Biochemist: What is the target?

Structural biologist: A protein from Leptospira ryugenii containing a ChsH2 C-terminal OB-fold domain. The site combines a loop and short helix with neighbouring strands and loops.

Biochemist: The target sequence is: MNTLEWKGTQCKECGFIVAEDVLDCPSCGSSNLESVPIPETGAIYSFTVVHVGFGYMAERAPYILAIIELNPATKLTTVLEDVSDLQKIKIGTQVKLKRIDDQIGPIFSPT

The starting antibody Fv is: VH: EVQLVESGGGLVQPGGSLRLSCAASGFTDIDYLDHWVRQAPGKGLEWVASIIPVFGTKSYADSVKGRFTISADTSKNTAYLQMNSLRAEDTAVYYCARLVVENIAYWGQGTLVTVSS VL: DIQMTQSPSSLSASVGDRVTITCRASQSISNLLAWYQQKPGKAPKLLIYSATSLQSGVPSRFSGSRSGTDFTLTISSLQPEDFATYYCQQDKTPPFTFGQGTKVEIK

Predicted starting complex, target first:
């Protein structure tokens, strides 16, 4: 299996997590960062359907943009895949990590 | 009405640092891509860096990797370009641009960065 | 990296002329190409997005077309305010490269 352990970057000052290596926290600007493993399961906190994209995301529309609650202190914004029926997902739906996308980061799917 | 306003340019010695800001107002889009684009005097447009704030996804031109850092504060609707280890060839007008749905692009008026002894 | 080869680098034309500027992408970029106009001392102004779509407020004498990886900006009847430098930019993948520019000058 050629999968590397997937990790994000967490700000030690504000707790914000991003799916990539960064030099400064996107939320507060602090450089006090650490590499952390990202939980591979979570629940939908909110979602919407993006019908018309921008830049290189234009070809991927429509896509489901979601905020995933990984634990009570940690949320991640990403795309959901493998949703055949939008009526079957809601706030609280359990999701799991599906794959790492080079443009989006960790992509999740309903469990 | 949408607007982008760059600030933070100025005169700096080689090896110095500057932080540029791009303040956005009037935008309602939740998905967008912000660019920094520069133009050296008398030269063409050169893409420098991009960020998709909702994902935190960043990319950089090879000429600035390791020296420049793009970031965003979505609560202030502002993008930043931290420029370190500046060189004479970084002298340019720096524009920010925002791509929204359908790839409609909006531009600021630019801020001048001069790197000189 | 995707190279954008823009031609010509400059051209001279008269008011009323039909002007054609081309960009070729080194690989497929779908329709993810923009055309910009820039006048001295000003920021670039979007003319055409998604290869063929006219930006709001841009005169209908401007049009864009695509054939495979070849993209064309056409000005059907050049006006005095159209003397400027024109750039293409691909929006497909980083690095989001620009063409070298085409300066349109009065003949």

Structural biologist: Numbering is sequential along each chain. Binder residues are marked HC or LC, for heavy or light chain, and unmarked ones are the target's. All structures and outcomes here are computed, not measured.

Biochemist: In the first round, does LC S30H improve predicted affinity?

Structural biologist: No, predicted affinity drops. LC Ser30 hydrogen-bonds to Glu59, whereas histidine yields no reliable pose. Its ring may fit poorly beside that carboxylate.

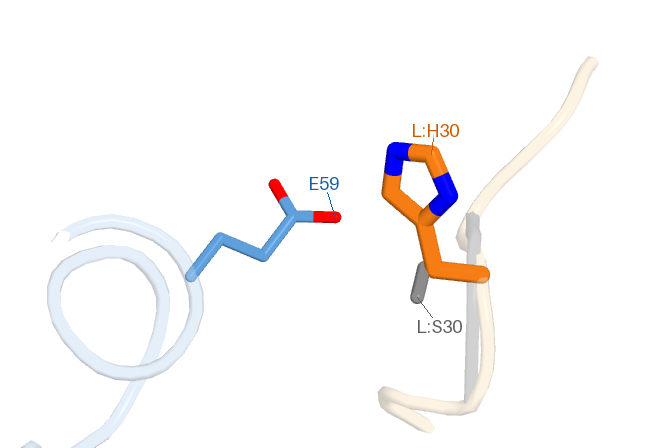
LC S30H near Glu59, overlaid on the earlier pose, with the old side chain gray, the new one orange and target residues blue. Dashes in these pictures mark polar contacts in a single prediction; the description keeps to bonds found in a majority of the models.

Biochemist: Is modelled binding worse or better with HC N103R?

Structural biologist: Worse. HC Asn103 rests on Phe54 and hydrogen-bonds to the Gly55 backbone. The variant cannot be placed confidently; arginine is perhaps too long for so close an approach.

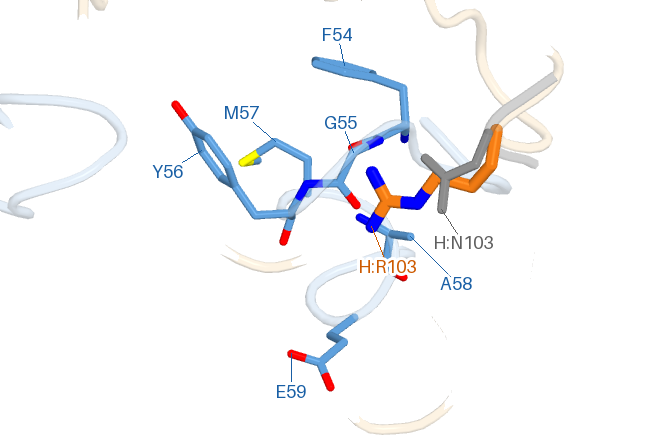
HC N103R overlaid on the earlier pose, beside Phe54, Gly55 and Tyr56.

Biochemist: Does HC Y32T hurt predicted binding?

Structural biologist: Yes, and the pose becomes uncertain. HC Tyr32 only grazes Phe54, so contacts explain little. The ring might support its own loop.

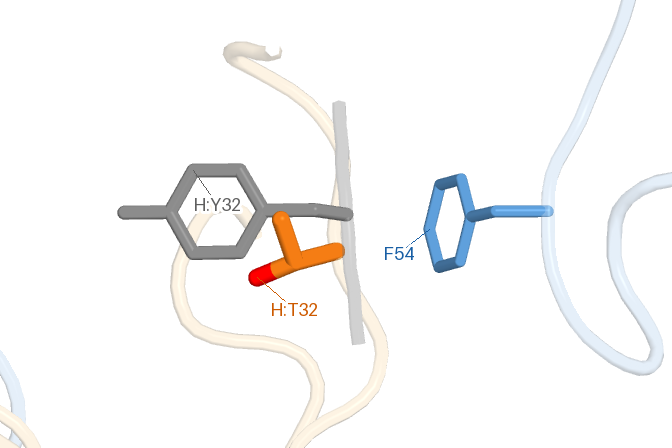
HC Y32T near Phe54.

Biochemist: Is predicted binding lower or higher after HC V100D + LC N31S + LC L32Y + LC T52S?

Structural biologist: Lower, with no dependable pose. HC Val100 brushes Gly53 and Phe54, LC Leu32 lies against Glu59, and the other two make no lasting contact. Added charge or bulk could be responsible, but the effects are inseparable.

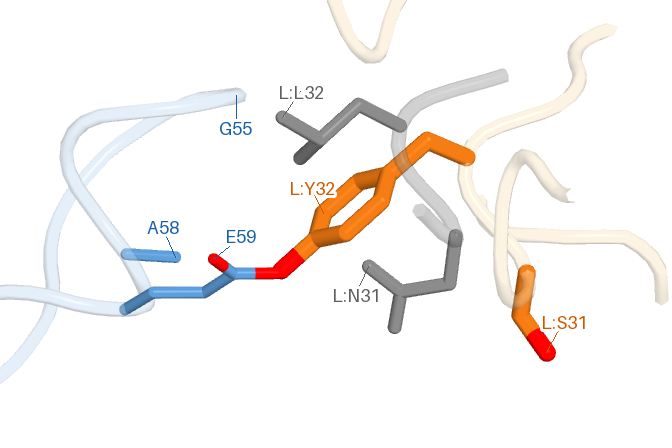
LC L32Y and LC N31S with Gly55, Ala58 and Glu59.

Biochemist: After HC D31S + HC I52L + HC F55I + HC L99S, is the binder expected to bind more or less avidly?

Structural biologist: Less avidly, it seems, and its placement is unclear. HC Asp31 hydrogen-bonds to Tyr63 and touches Phe54, HC Ile52 meets Phe54 and Tyr56, and HC Leu99 skims Phe54 and Gly55. HC Phe55 fills a largely hydrophobic patch of Met57, Leu65, Thr78, Val79 and Ile104. Disturbing so much packing together is plausibly costly.

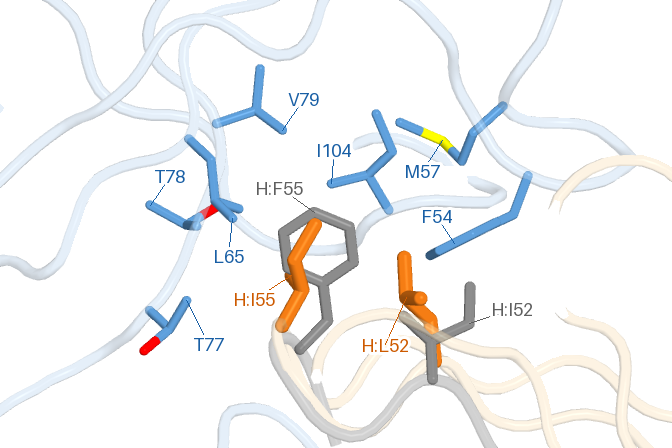
HC F55I and HC I52L with Phe54, Met57, Leu65, Val79 and Ile104.

Biochemist: Does HC L99N alone leave predicted affinity intact?

Structural biologist: No, it falls, and no convincing pose emerges. The leucine's faint contacts with Phe54 and Gly55 hardly account for that. The starting design remains the current lead.

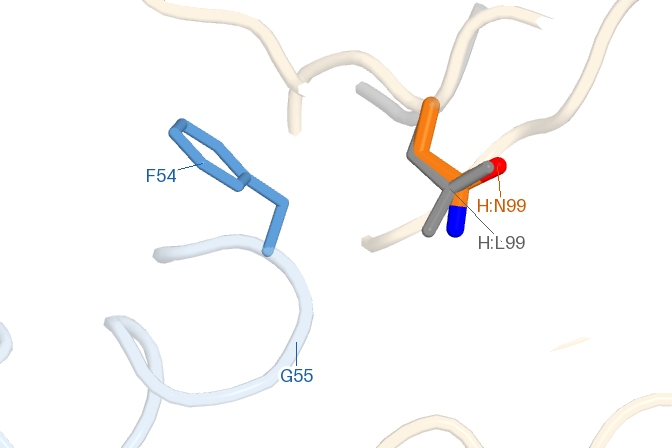
HC L99N near Phe54 and Gly55.

Biochemist: Can you tell me whether HC L33M improves affinity in the model?

Structural biologist: Yes, predicted affinity improves, making this the current lead. Methionine packs against Phe54 and Tyr56 as leucine does, and LC Leu32 gains contact with Gly55. A flexible, unbranched chain may settle better against the two rings.

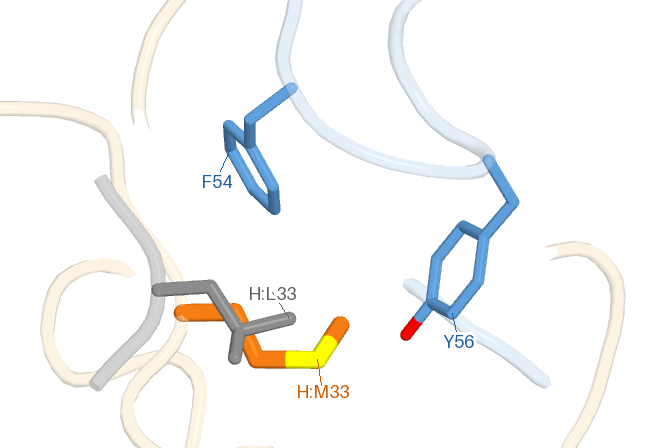
HC L33M with Phe54 and Tyr56.

Biochemist: Is predicted binding worse or better with HC I52R + HC F55W + HC T57I + HC N103R?

Structural biologist: Far worse, without a trustworthy pose. This puts charge against Phe54 and Tyr56, enlarges the ring in the hydrophobic patch, and removes the HC Thr57 hydroxyl, where the lead hydrogen-bonds to the Gln103 backbone. It also repeats the unfavorable HC Arg103. Any of these could contribute.

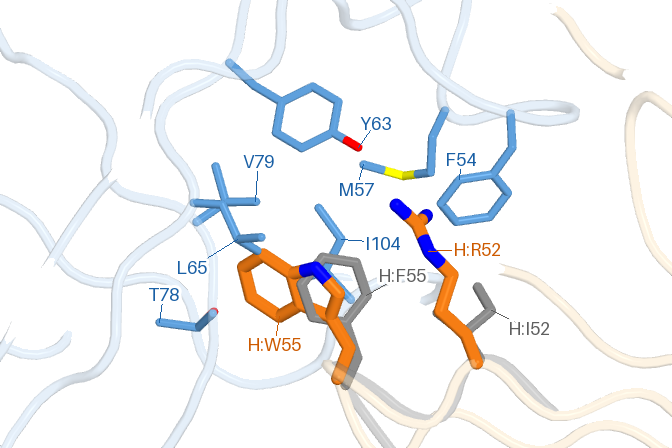
HC F55W and HC I52R overlaid on the earlier pose, with Phe54, Met57, Tyr63, Leu65 and Ile104.

Biochemist: Does HC K58R hurt modelled binding?

Structural biologist: No, it is essentially unchanged, so the current lead stays. Arginine preserves the lysine's salt bridge to Glu20 but not its packing there, and LC Leu32 loses Gly55. Either positive side chain appears to serve.

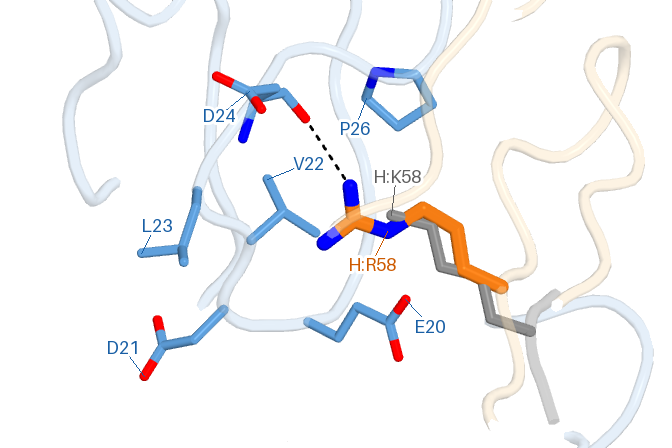
HC K58R near Glu20, Asp21 and Val22.

Biochemist: Is predicted binding lower or higher after HC N103S?

Structural biologist: Higher, and this becomes the current lead. Serine keeps the hydrogen bond to the Gly55 backbone, though HC Val54 loses touch with Leu65. I infer that a smaller polar group makes the bond with less crowding.

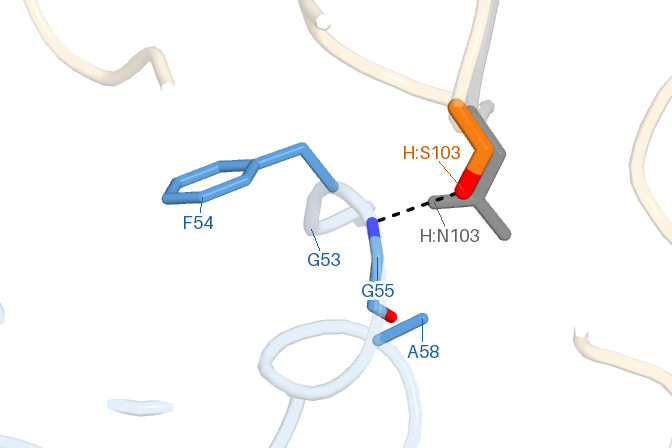
HC N103S with Gly53, Phe54, Gly55 and Ala58.

Biochemist: After HC K58R + HC L99Q + HC A105T + LC S30N, does the model bind more or less avidly?

Structural biologist: More avidly, by prediction, and all four enter the current lead. The contacts don't show why. LC Asn30 retains the hydrogen bond to Glu59, and HC Gln99 grazes Phe54 and Gly55 like the leucine. HC position 58 loses a faint contact with Asp21, while HC position 105 makes no steady contact either way.

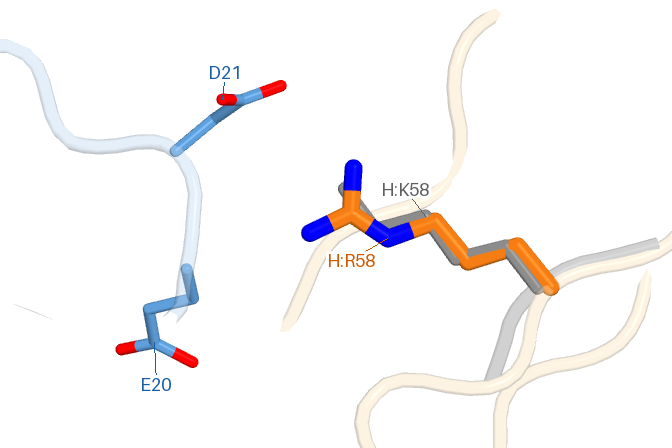
HC K58R near Glu20 and Asp21.

Biochemist: Does LC L32Y by itself leave predicted affinity intact?

Structural biologist: No, it drops. Tyrosine keeps the leucine's packing on Tyr56 and Glu59, and adds contact with Gly55 and a hydrogen bond to Glu59. However, HC Glu102 stops packing against Val52. The larger ring may gain locally while shifting the interface elsewhere.

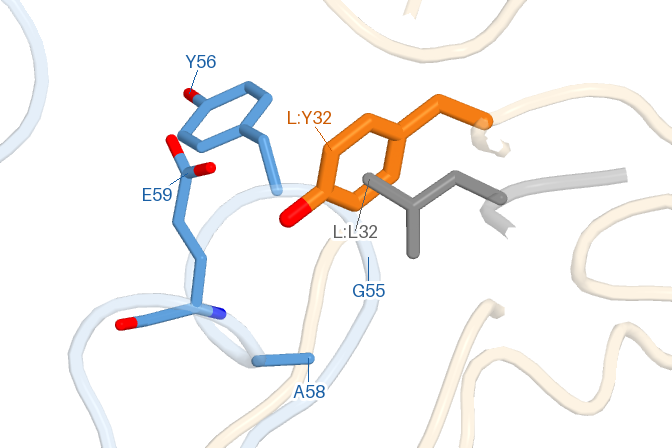
LC L32Y with Gly55, Tyr56, Ala58 and Glu59.

Biochemist: Would HC T57A + HC V100W + HC V101L + LC K92N improve predicted affinity?

Structural biologist: No, it drops sharply, leaving no credible pose. In the lead, HC Thr57 hydrogen-bonds to Gln103 and LC Lys92 forms a salt bridge with Glu59. Both are replaced, while the valines by Phe54 and Val52 give way to bulkier residues. Lost polar anchors and crowding are both possible causes.

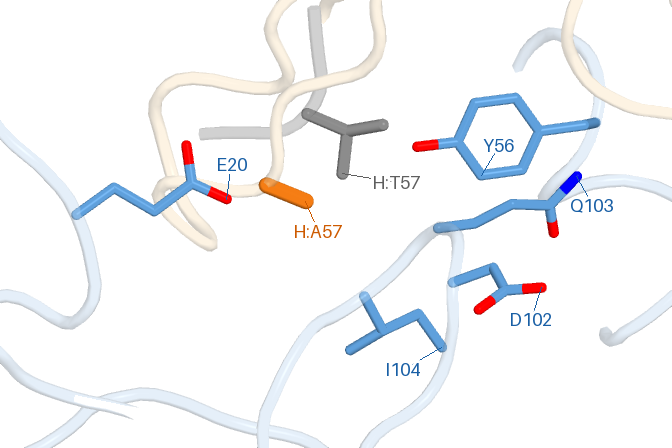
HC T57A near Asp102, Gln103 and Ile104.

Biochemist: Is modelled binding worse or better with HC V101M + HC S103L?

Structural biologist: Worse. Methionine touches Val52 as valine does, but leucine trades the serine's hydrogen bond to Gly55 for packing. HC Glu102 gains a backbone hydrogen bond to Gly55, apparently without compensating. I suspect the leucine, though it isn't isolated.

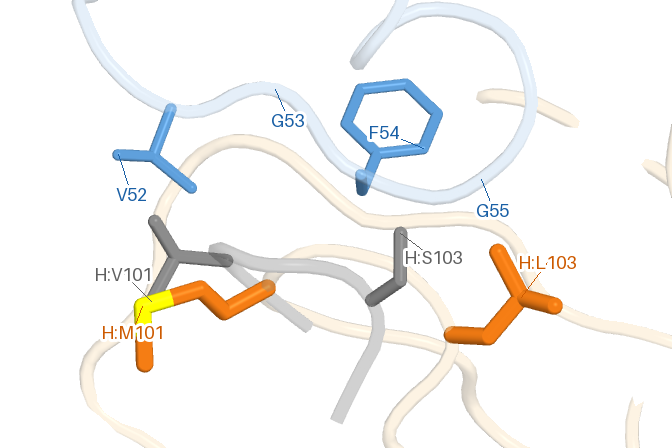
HC V101M and HC S103L with Val52, Gly53, Phe54 and Gly55.

Biochemist: Does HC I30V + HC F55L hurt predicted binding?

Structural biologist: Yes. Leucine keeps the phenylalanine's contacts with Thr78 and Ile104 but loses Met57, Leu65, Thr77 and Val79. HC Val30 loses the isoleucine's light touch on Leu65, and HC Thr57 stops packing on Gln103, although LC Leu32 regains Gly55. An underfilled hydrophobic patch is the likeliest explanation.

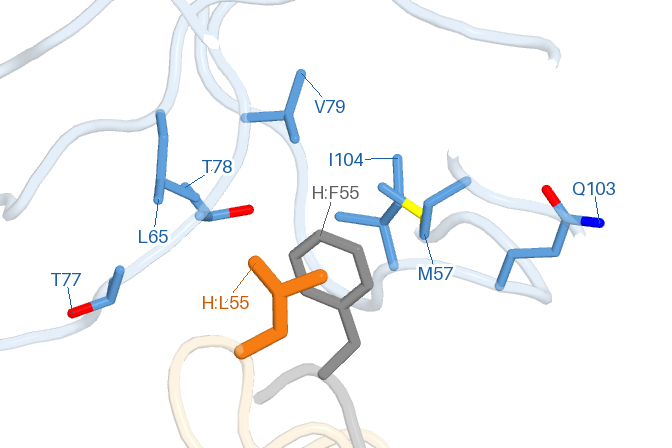
HC F55L with Met57, Leu65, Thr77, Thr78, Val79 and Ile104.

Biochemist: Is predicted binding lower or higher after HC S103N?

Structural biologist: Lower. The restored asparagine hydrogen-bonds to the Gly55 backbone, like serine, and also presses against that residue. Extra contact doesn't help, which fits the idea that space here is tight.

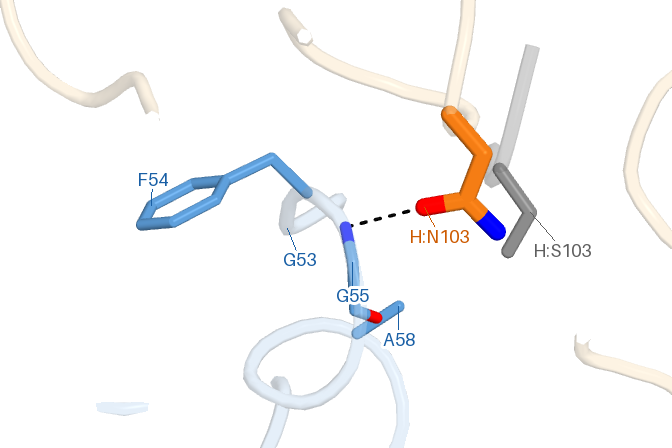
HC S103N with Gly53, Phe54, Gly55 and Ala58.

Biochemist: After HC V54I + HC V101K, is the binder expected to bind more or less avidly?

Structural biologist: More avidly, it seems, so both join the current lead. Isoleucine keeps Thr77 and reaches Leu65, while lysine packs on Val52 as valine does, presumably through its hydrocarbon stem. HC Ile30 now packs on Leu65 too, and LC Leu32 on Gly55. Fuller coverage of Leu65 may explain the gain, but neither change is tested alone.

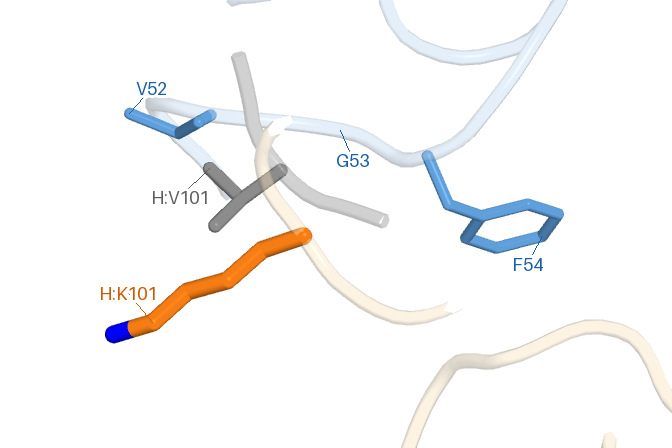
HC V101K with Val52, Gly53 and Phe54.

Biochemist: Does HC I54A + LC K92G leave predicted affinity intact?

Structural biologist: No, it falls steeply, and the pose is unresolved. Alanine probably cannot span Leu65 and Thr77 as isoleucine does, and glycine cannot make the lysine's salt bridge to Glu59. Either loss, or both, could matter.

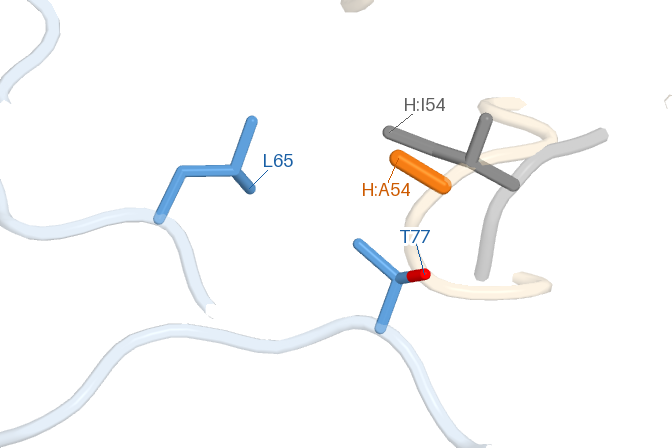
HC I54A near Leu65 and Thr77.

Biochemist: Which design is best overall?

Structural biologist: The one carrying HC L33M + HC V54I + HC K58R + HC L99Q + HC V101K + HC S103 in place of asparagine, together with HC A105T + LC S30N. It is predicted to bind far better than the start, with moderate confidence in the interface.

Its sequence is: VH: EVQLVESGGGLVQPGGSLRLSCAASGFTDIDYMDHWVRQAPGKGLEWVASIIPIFGTRSYADSVKGRFTISADTSKNTAYLQMNSLRAEDTAVYYCARQVKESITYWGQGTLVTVSS VL: DIQMTQSPSSLSASVGDRVTITCRASQSINNLLAWYQQKPGKAPKLLIYSATSLQSGVPSRFSGSRSGTDFTLTISSLQPEDFATYYCQQDKTPPFTFGQGTKVEIK

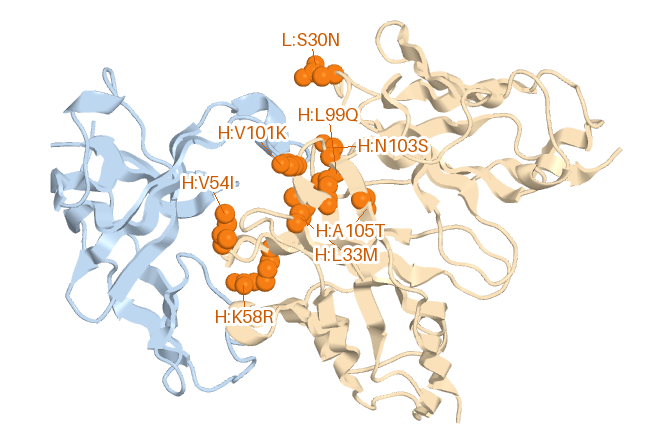
The final complex, with the target pale blue, the binder pale orange and side chains that differ from the start as orange spheres.

Biochemist: So what does this target want from a binder?

Structural biologist: The predictions favor hydrophobic packing in two places. Phe54 and Tyr56 take HC Met33 and HC Ile52, with LC Phe96 also against Tyr56. The patch around Leu65, Val79 and Ile104 takes HC Phe55, with HC Ile54 and HC Ile30 covering Leu65.

They also favor polar partners for the exposed backbone: a small HC Ser103 at Gly55, joined in the final model by HC Gln99, the HC Glu102 main chain at Gly53, and HC Thr57 at Gln103. HC Asp31 hydrogen-bonds to Tyr63, and Glu59 suits a positive LC Lys92 plus serine or asparagine at LC position 30.

They disfavor larger residues at HC position 103, histidine at LC position 30, tyrosine at LC position 32, threonine at HC position 32 and asparagine at HC position 99. Replacing HC Phe55, HC Thr57 or LC Lys92 also looks best avoided, though that evidence comes only from combined changes.